Student: Which surface of the target does this nanobody cover? The target is the cyclic-phosphate processing Receiver domain-containing protein from Actinomycetes.

Target sequence: MMVSVLTVLVDDLRSFTDGRAALVARTSADAVTLLGRHRHDHIDELWLDHDLGGTDTIWPVVTLLEQAAFDGTPFDIGAVLIHSANPPGAIRLNQTLRRWGYRVRAVPGSPAVGYR

Starting nanobody sequence: EVQLVESGGGLVQPGGSLRLSCAASGRALSDLPTAWYRQAPGKGRELVAGIFHYDNINYADSVKGRFTISRDNAKNTLYLQMNSLRPEDTAVYYCAALDPDPEGGGVSPDSWLRYWGQGTLVTVSS

Backbone model:
């Protein structure tokens, strides 16, 4: 049985523009709910933007990932991709998630994500 | 070495409140992810609430709105305020602290330093 790729994008405004399939959450609250539904699934890519509009940020998602790792059962994520244009935020996300053993890559300005 | 000592457990009626304390020595709790766990008879241990990097807080769904985790850095003490207690909250409550990268280079769970208290019993019964 071939297993399709599971990609999750957390971004308040942007979407993938290259045609790839993804589950999209537009707020931190929706992202936490979405990830909870996939708690026991392999997630191939988790794309994170730091700023999610208004006062909303990605930190509730990061805290969810931290809690899972603290409990000894981290989320099964192939790669966490940080595509934020907020350099201090991106650095803090990268440092925090790497300390818990998640595989993290920075992809600022990726052409795959846009407003279209 | 980090030592954690819980206190504040006891018998309480449904709808009542208790405040648990976890006094720490050896390291500042402000430097570590910390959490409260509980274990009911015949069940596995579950995370109840945690304070993580940058003081981000999370709660188990079953306790949201009823329990509040907090930390007093001057006293090096972690707290769990438990309100609107229910019989299903009956458990031994444990304080935990964990350093996932004590030297800034280890990323394996096997290299994480985890510390536990001895637990404090909370019984919610009429």
């Amino acid at each position: 049985m071939m297993v399709s790729v599971l990609t999750v994008l957390v971004d308040d405004l942007r979407s993938f523009t290259d045609g790839r399939a993804a589950l999209v959450a537009r707020t931190s609250a929706d992202a936490v709910t979405l990830l909870g539904r996939h708690r026991h699934d392999h997630i191939d890519e988790l794309w994170l933007d730091h700023d999610l509009g208004g006062t909303d940020t990605i930190w509730p998602v990061v805290t969810l990932l931290e809690q899972a790792a603290f409990d000894g059962t981290p989320f099964d994520i192939g790669a966490v991709l940080i595509h934020s244009a907020n350099p201090p935020g991106a650095i803090r996300l990268n440092q925090t998630l790497r300390r818990w053993g998640y595989r993290v890559r920075a992809v600022p300005g990726s052409p795959a994500v846009g407003y279209r | 070495e980090v030592q954690l000592v819980e206190s504040g457990g006891g018998l309480v009626q449904p709808g009542g409140s208790l405040r648990l304390s976890c006094a720490a020595s050896g390291r500042a709790l402000s430097d570590l992810p910390t959490a409260w766990y509980r274990q009911a008879p015949g069940k596995g241990r579950e995370l109840v609430a945690g304070i993580f990097h940058y003081d981000n807080i999370n709660y188990a769904d079953s306790v949201k709105g009823r329990f509040t985790i907090s930390r007093d850095n001057a006293k090096n003490t972690l707290y769990l305020q438990m309100n609107s207690l229910r019989p299903e909250d009956t458990a031994v409550y444990y304080c935990a602290a964990l350093d996932p990268d004590p030297e800034g280079g280890g990323v394996s769970p096997d290299s994480w330093l985890r510390y536990w208290g001895q637990g404090t019993l909370v019984t919610v019964s009429s």

Tutor: It covers a mostly helical face, running from target Trp59 to Asp71 and from Arg92 to Trp100. The target's Phe70 and Trp100 offer aromatic surfaces, with polar residues such as Glu66, Gln67 and Arg99 nearby. All structures and outcomes here are computed predictions, with no experimental test behind them. Numbering is sequential along each chain rather than by an antibody scheme. Each design is made from, and compared with, the best so far, called the template.

Student: What happens with binder Ala97 to Gln? This CDR3 alanine only grazes target Phe70.

Tutor: The substitution is predicted to be tolerated, with no real gain, so the template stays. The glutamine finds no lasting contact with the target, which probably explains why its extra length and polarity matter little.

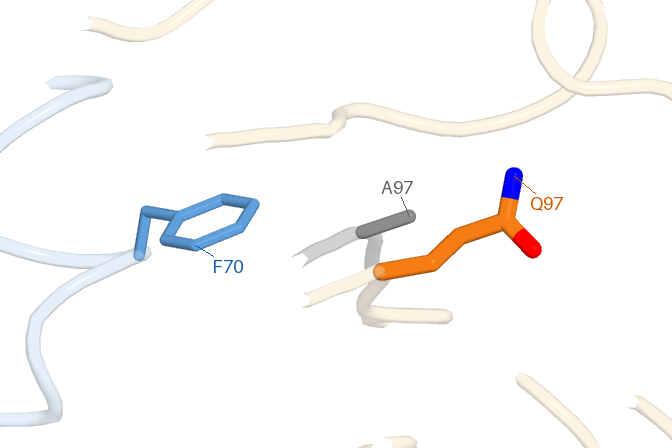
Binder Ala97 to Gln near target Phe70, with the old side chain in gray, the new one in orange and target residues in blue. Dashes in these pictures mark polar contacts in a single prediction; the text counts only contacts that most of the models share.

Student: In CDR2, Phe52 lies against target Thr63, Glu66, Gln67 and Phe70. What about Phe52 to Val?

Tutor: Predicted affinity decreases sharply, and Phe52 is kept. The nanobody can no longer be placed on the target with confidence, so there are no new contacts to describe. A short, branched valine presumably cannot cover the stretch of helix that the ring spans.

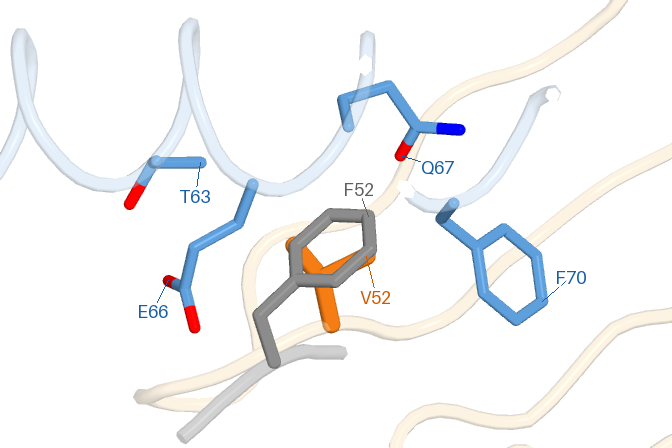
Binder Phe52 to Val, with target Thr63, Glu66, Gln67 and Phe70.

Student: Its neighbor His53 hydrogen-bonds to target Glu66 and Trp100 and rests against both, as well as Thr96. How does His53 to Phe fare?

Tutor: It is favored by the calculation, and this design becomes the template. Phe53 gives up the histidine's side-chain hydrogen bonds but keeps a backbone bond to target Glu66, and lies against target Arg99 and Trp100. Binder Asn56 also gains a hydrogen bond to that glutamate. The added reach to Arg99 and the new bond may outweigh what is lost.

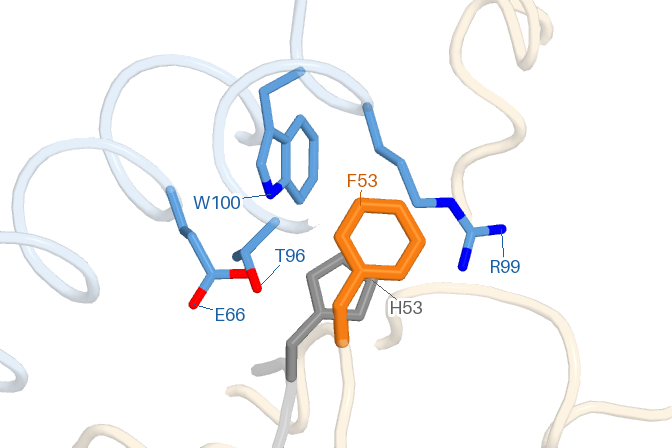
Binder His53 to Phe, with target Glu66, Thr96, Arg99 and Trp100.

Student: The binder's Pro100, in CDR3, touches the target's Trp100. What does Pro100 to Leu do?

Tutor: Predicted affinity increases, so Leu100 joins Phe53 in the template. The leucine contacts both target Arg99 and Trp100, while binder Leu47 picks up target Phe70. A leucine likely suits this spot because it can reach the tryptophan ring and the hydrocarbon part of the arginine together.

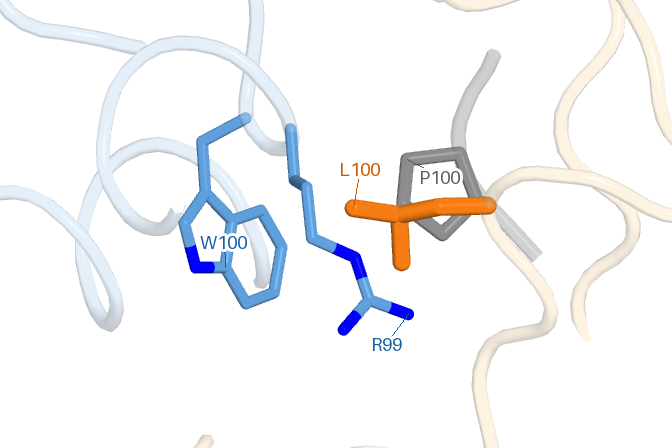
Binder Pro100 to Leu, with target Arg99 and Trp100.

Student: Arg114 in CDR3 hydrogen-bonds to the backbone of target Phe70. What comes of Arg114 to Tyr?

Tutor: It is computed to be neutral, and the template is unchanged. Tyrosine bonds to the same backbone, although binder Leu47 loses its contact with target Phe70. The positive charge seems dispensable here.

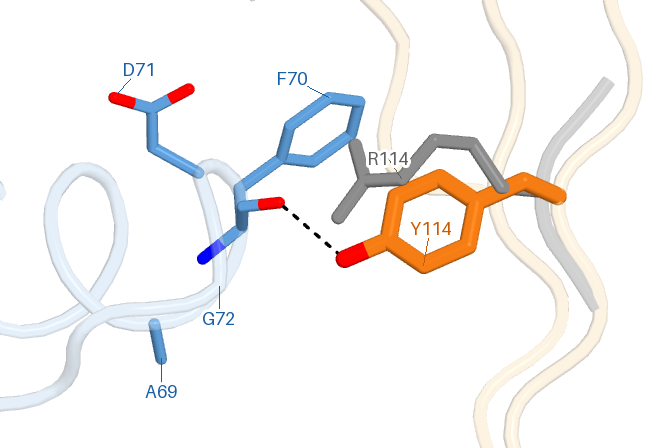
Binder Arg114 to Tyr, with target Ala69, Phe70, Asp71 and Gly72.

Student: And Arg114 to Lys, starting from that same bond to the target backbone?

Tutor: Predicted affinity hardly moves, so arginine remains. Lysine keeps the hydrogen bond and also leans against target Phe70. A backbone carbonyl can accept a bond from many kinds of donor, which may be why all three side chains serve.

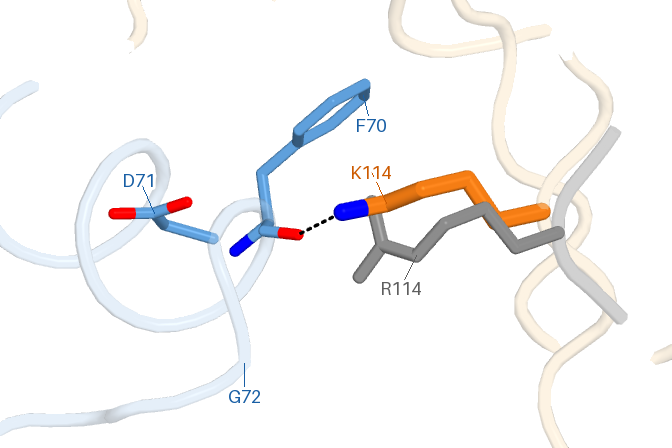
Binder Arg114 to Lys, with target Phe70, Asp71 and Gly72.

Student: In the current template, binder Phe53 touches target Thr96, Arg99 and Trp100, with its backbone bonded to Glu66. What about Phe53 to Glu?

Tutor: This is predicted to be tolerated, without improvement, and Phe53 stays. Glutamate keeps the backbone bond, touches target Glu66 and Thr96, and forms a salt bridge with target Arg99. Binder Phe52 also gains contact with target Trp100. These gains plausibly offset the missing ring and the like charge close to Glu66. Notice that phenylalanine and glutamate both engage Arg99, through different chemistry, whereas histidine does not.

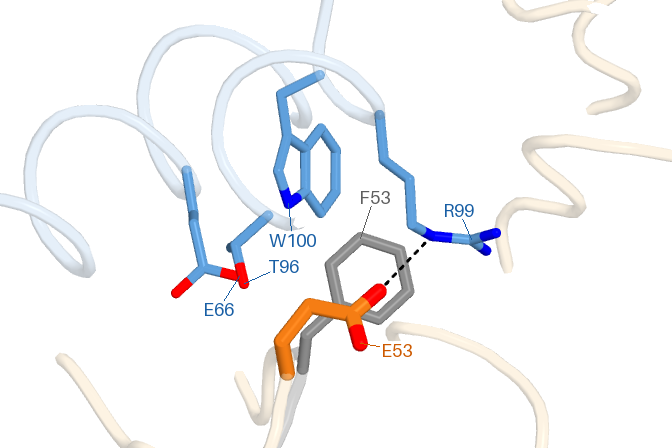
Binder Phe53 to Glu, with target Glu66, Thr96, Arg99 and Trp100.

Student: Asn58 in CDR2 sits against target Thr63 and Gln67 and hydrogen-bonds to the latter. How does Asn58 to Gly turn out?

Tutor: The substitution is predicted to be advantageous, and Gly58 is carried forward. Glycine only brushes those two residues, and binder Tyr54 loses contact with target Trp59, so the contacts do not explain the gain. Perhaps glycine relieves crowding or backbone strain, but that is conjecture.

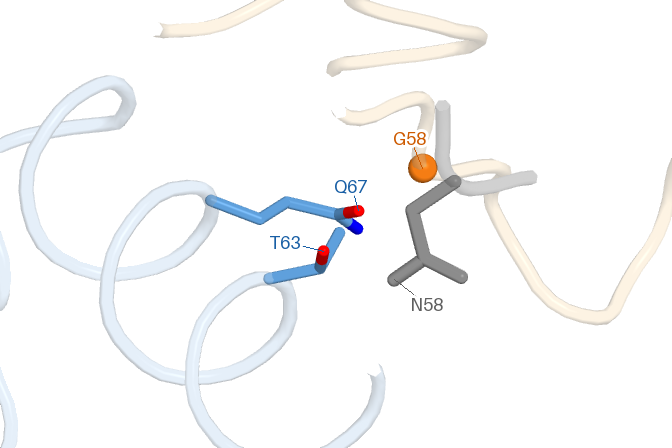
Binder Asn58 to Gly, with target Thr63 and Gln67.

Student: Leu98 in CDR3 meets both target Phe70 and Trp100. What happens with Leu98 to Met?

Tutor: The calculation rates the two about equally, so leucine is retained. Methionine meets the same two rings, while binder Leu47 loses touch with target Phe70. A flexible hydrophobic side chain of similar size apparently does the same job.

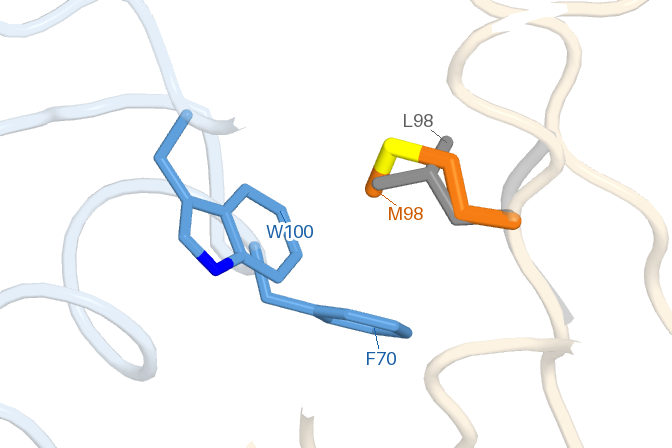
Binder Leu98 to Met, with target Phe70 and Trp100.

Student: In CDR1, Ala35 rests against target Phe70. What does Ala35 to Arg do?

Tutor: It is predicted to be severely damaging, and the template keeps alanine. Arginine still touches target Phe70 and adds a hydrogen bond to target Gln67, but the nanobody shifts position, and binder Phe53 and Asn56 both lose their bonds to target Glu66. There is probably too little room for so long a side chain, so the local bond comes at the expense of the wider fit.

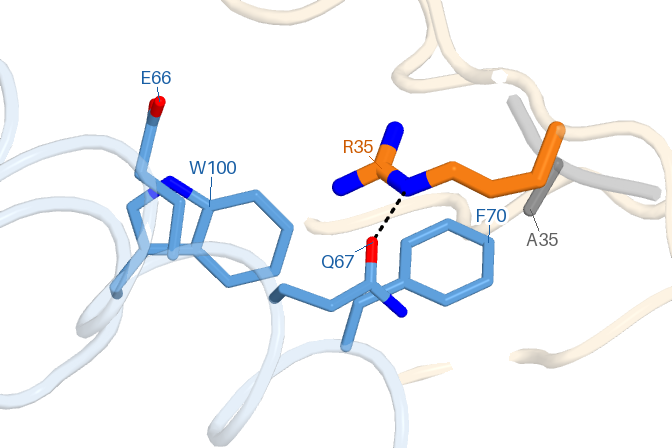
Binder Ala35 to Arg, with target Glu66, Gln67, Phe70 and Trp100.

Student: The binder's Tyr59, in CDR2, makes only glancing contact with target Gln67. What about Tyr59 to Gln?

Tutor: Predicted affinity is essentially unchanged, as is the template. The new residue makes a backbone hydrogen bond to target Gln67. Such a bond needs no particular side chain, and it seems to add little here.

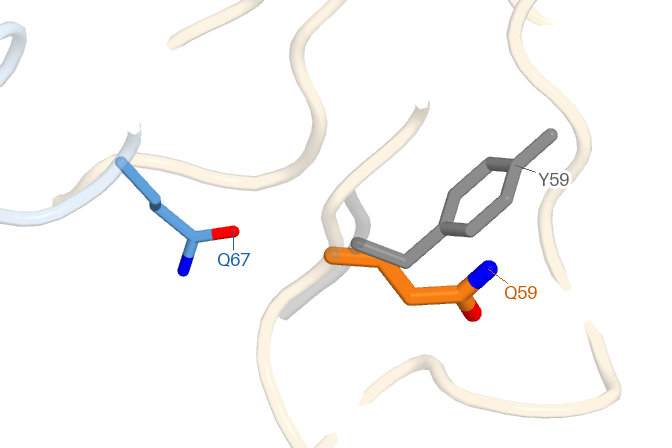
Binder Tyr59 to Gln, with target Gln67.

Student: Pro33 in CDR1 nestles against target Phe70 and Trp100. How does Pro33 to Tyr fare?

Tutor: This design is strongly disfavored by the calculation, so proline stays. Tyrosine touches the same rings, and binder Asn56 gains a hydrogen bond to target Thr63. However, binder Phe52 loses target Thr63, and binder Phe53 loses target Trp100. The bulkier ring likely disturbs how CDR2 sits, and proline's rigidity may also be missed.

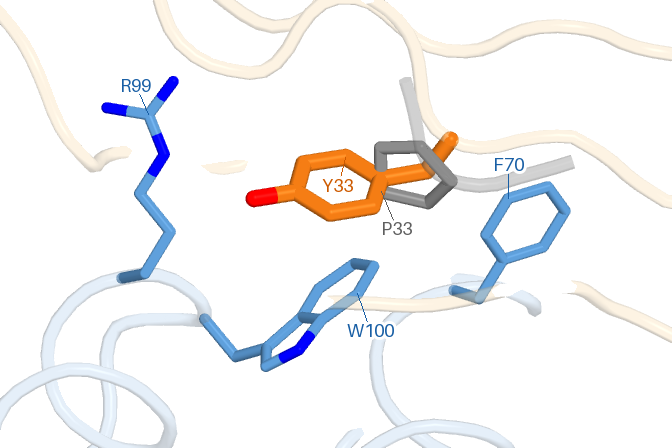
Binder Pro33 to Tyr, with target Phe70, Arg99 and Trp100.

Student: Next to it, binder Thr34 scarcely reaches target Phe70. What comes of Thr34 to Asp?

Tutor: It is computed to be unfavorable and is not kept. Aspartate has equally little contact with the target, so the interface offers no direct explanation. A charge here might unsettle the segment that positions binder Pro33 and Ala35.

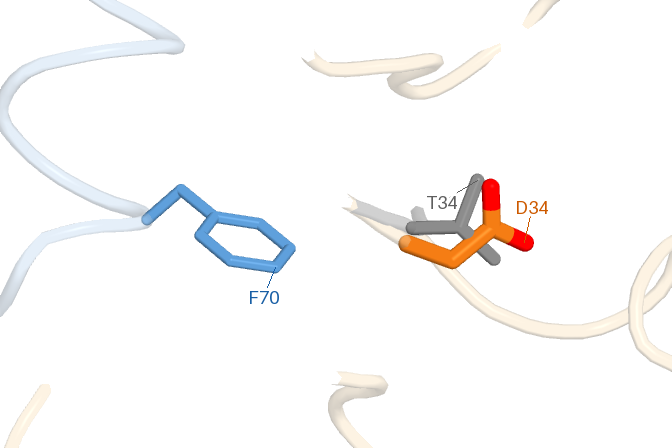
Binder Thr34 to Asp, with target Phe70.

Student: Returning to binder Tyr59 and its light touch on target Gln67, what does Tyr59 to Phe do?

Tutor: The substitution is predicted to be tolerated but brings no advantage, leaving tyrosine in place. Like glutamine, phenylalanine makes a backbone hydrogen bond to target Gln67. Together the two designs suggest that neither the hydroxyl nor the ring matters much.

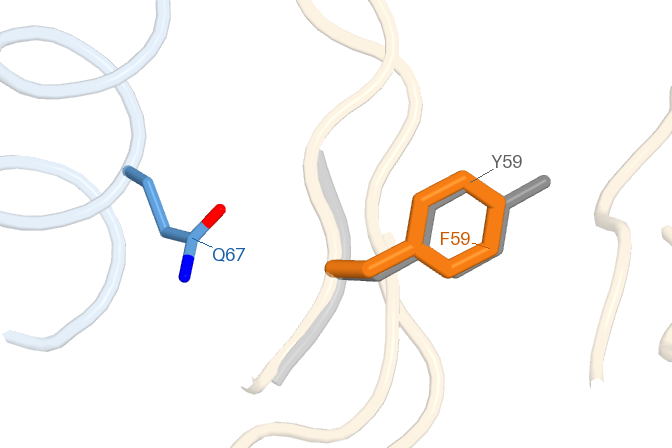
Binder Tyr59 to Phe, with target Gln67.

Student: Binder Leu100 lies against target Arg99 and Trp100. What happens with Leu100 to Tyr?

Tutor: Predicted affinity decreases, so the template keeps leucine. Tyrosine holds no stable contact with the target. Elsewhere, binder Tyr54 takes over from Phe53 in touching target Thr96, and binder Pro109 reaches target Trp100, apparently without making up the loss. The large, rigid ring probably cannot settle where leucine fits.

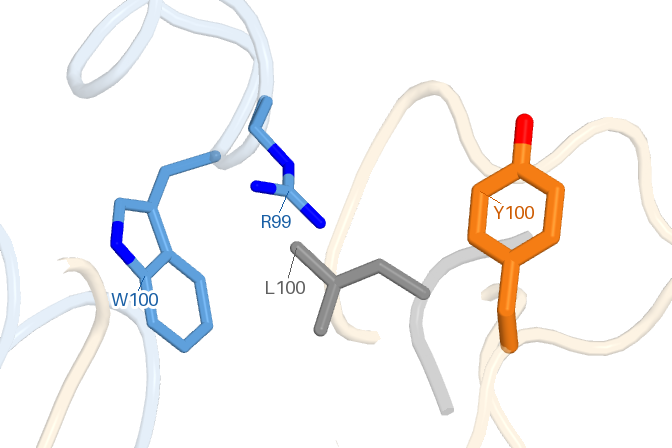
Binder Leu100 to Tyr, with target Arg99 and Trp100.

Student: Binder Arg114 still bonds to the backbone of target Phe70. How does Arg114 to Tyr fare now that the template carries Gly58?

Tutor: Once more it is computed to be neutral, and arginine stays. Tyrosine keeps the hydrogen bond and this time also rests against target Phe70. As with lysine, that extra contact appears to be worth little.

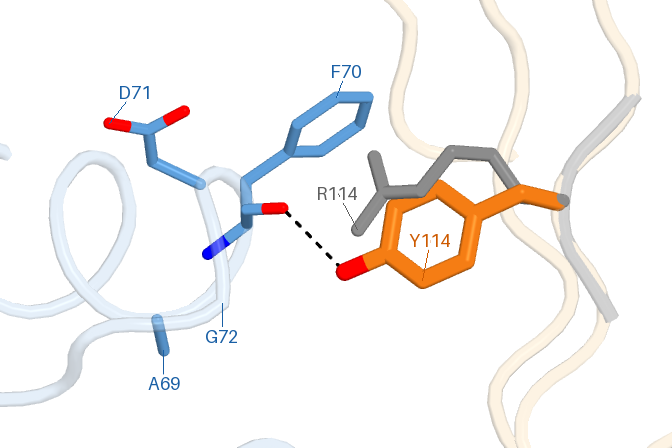
Binder Arg114 to Tyr, shown with target Ala69, Phe70, Asp71 and Gly72.

Student: Which design is best overall?

Tutor: It is the one combining His53 to Phe, Asn58 to Gly and Pro100 to Leu. The calculation favors it by a wide margin over the starting nanobody, and its interface is predicted with confidence.

Final sequence: EVQLVESGGGLVQPGGSLRLSCAASGRALSDLPTAWYRQAPGKGRELVAGIFFYDNIGYADSVKGRFTISRDNAKNTLYLQMNSLRPEDTAVYYCAALDLDPEGGGVSPDSWLRYWGQGTLVTVSS

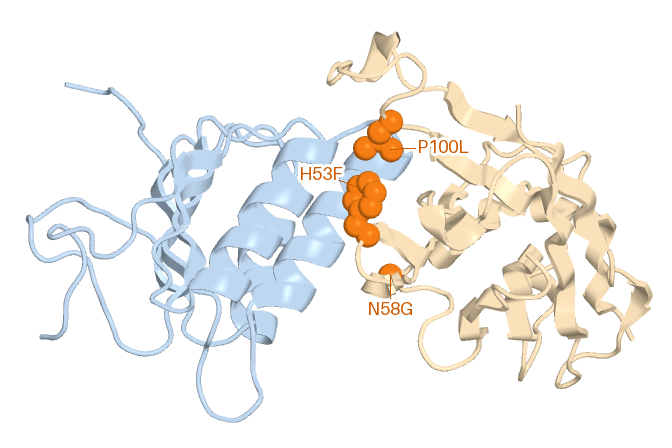
The whole final complex, with the target in pale blue, the binder in pale orange and side chains that differ from the start as orange spheres.

Student: So what does this target want from a binder?

Tutor: The predictions favor a closely fitted hydrophobic cover for target Phe70 and Trp100. On the binder, that means compact residues at Pro33 and Ala35, the aromatic ring of Phe52, leucine or methionine at 98, and leucine at 100. At binder position 53 they favor a side chain that engages target Arg99, whether phenylalanine or glutamate, and at 58 they prefer glycine to asparagine.

Hydrogen bonds complete the modelled interface. The binder's Phe53 backbone and Asn56 hold target Glu66, binder Tyr37 bonds to target Asp71, and binder Tyr54 to target Gln95, though no design tests these bonds in isolation. Arginine, lysine and tyrosine all serve at binder position 114, and binder positions 59 and 97 accept the substitutions tried.

The calculation argues against shrinking binder Phe52 to valine, placing bulky residues at binder 33 or 35, putting tyrosine at 100, or introducing aspartate at 34. Overall, it favors side chains sized to fit around the target's aromatic rings over extra hydrogen bonds that disturb that fit.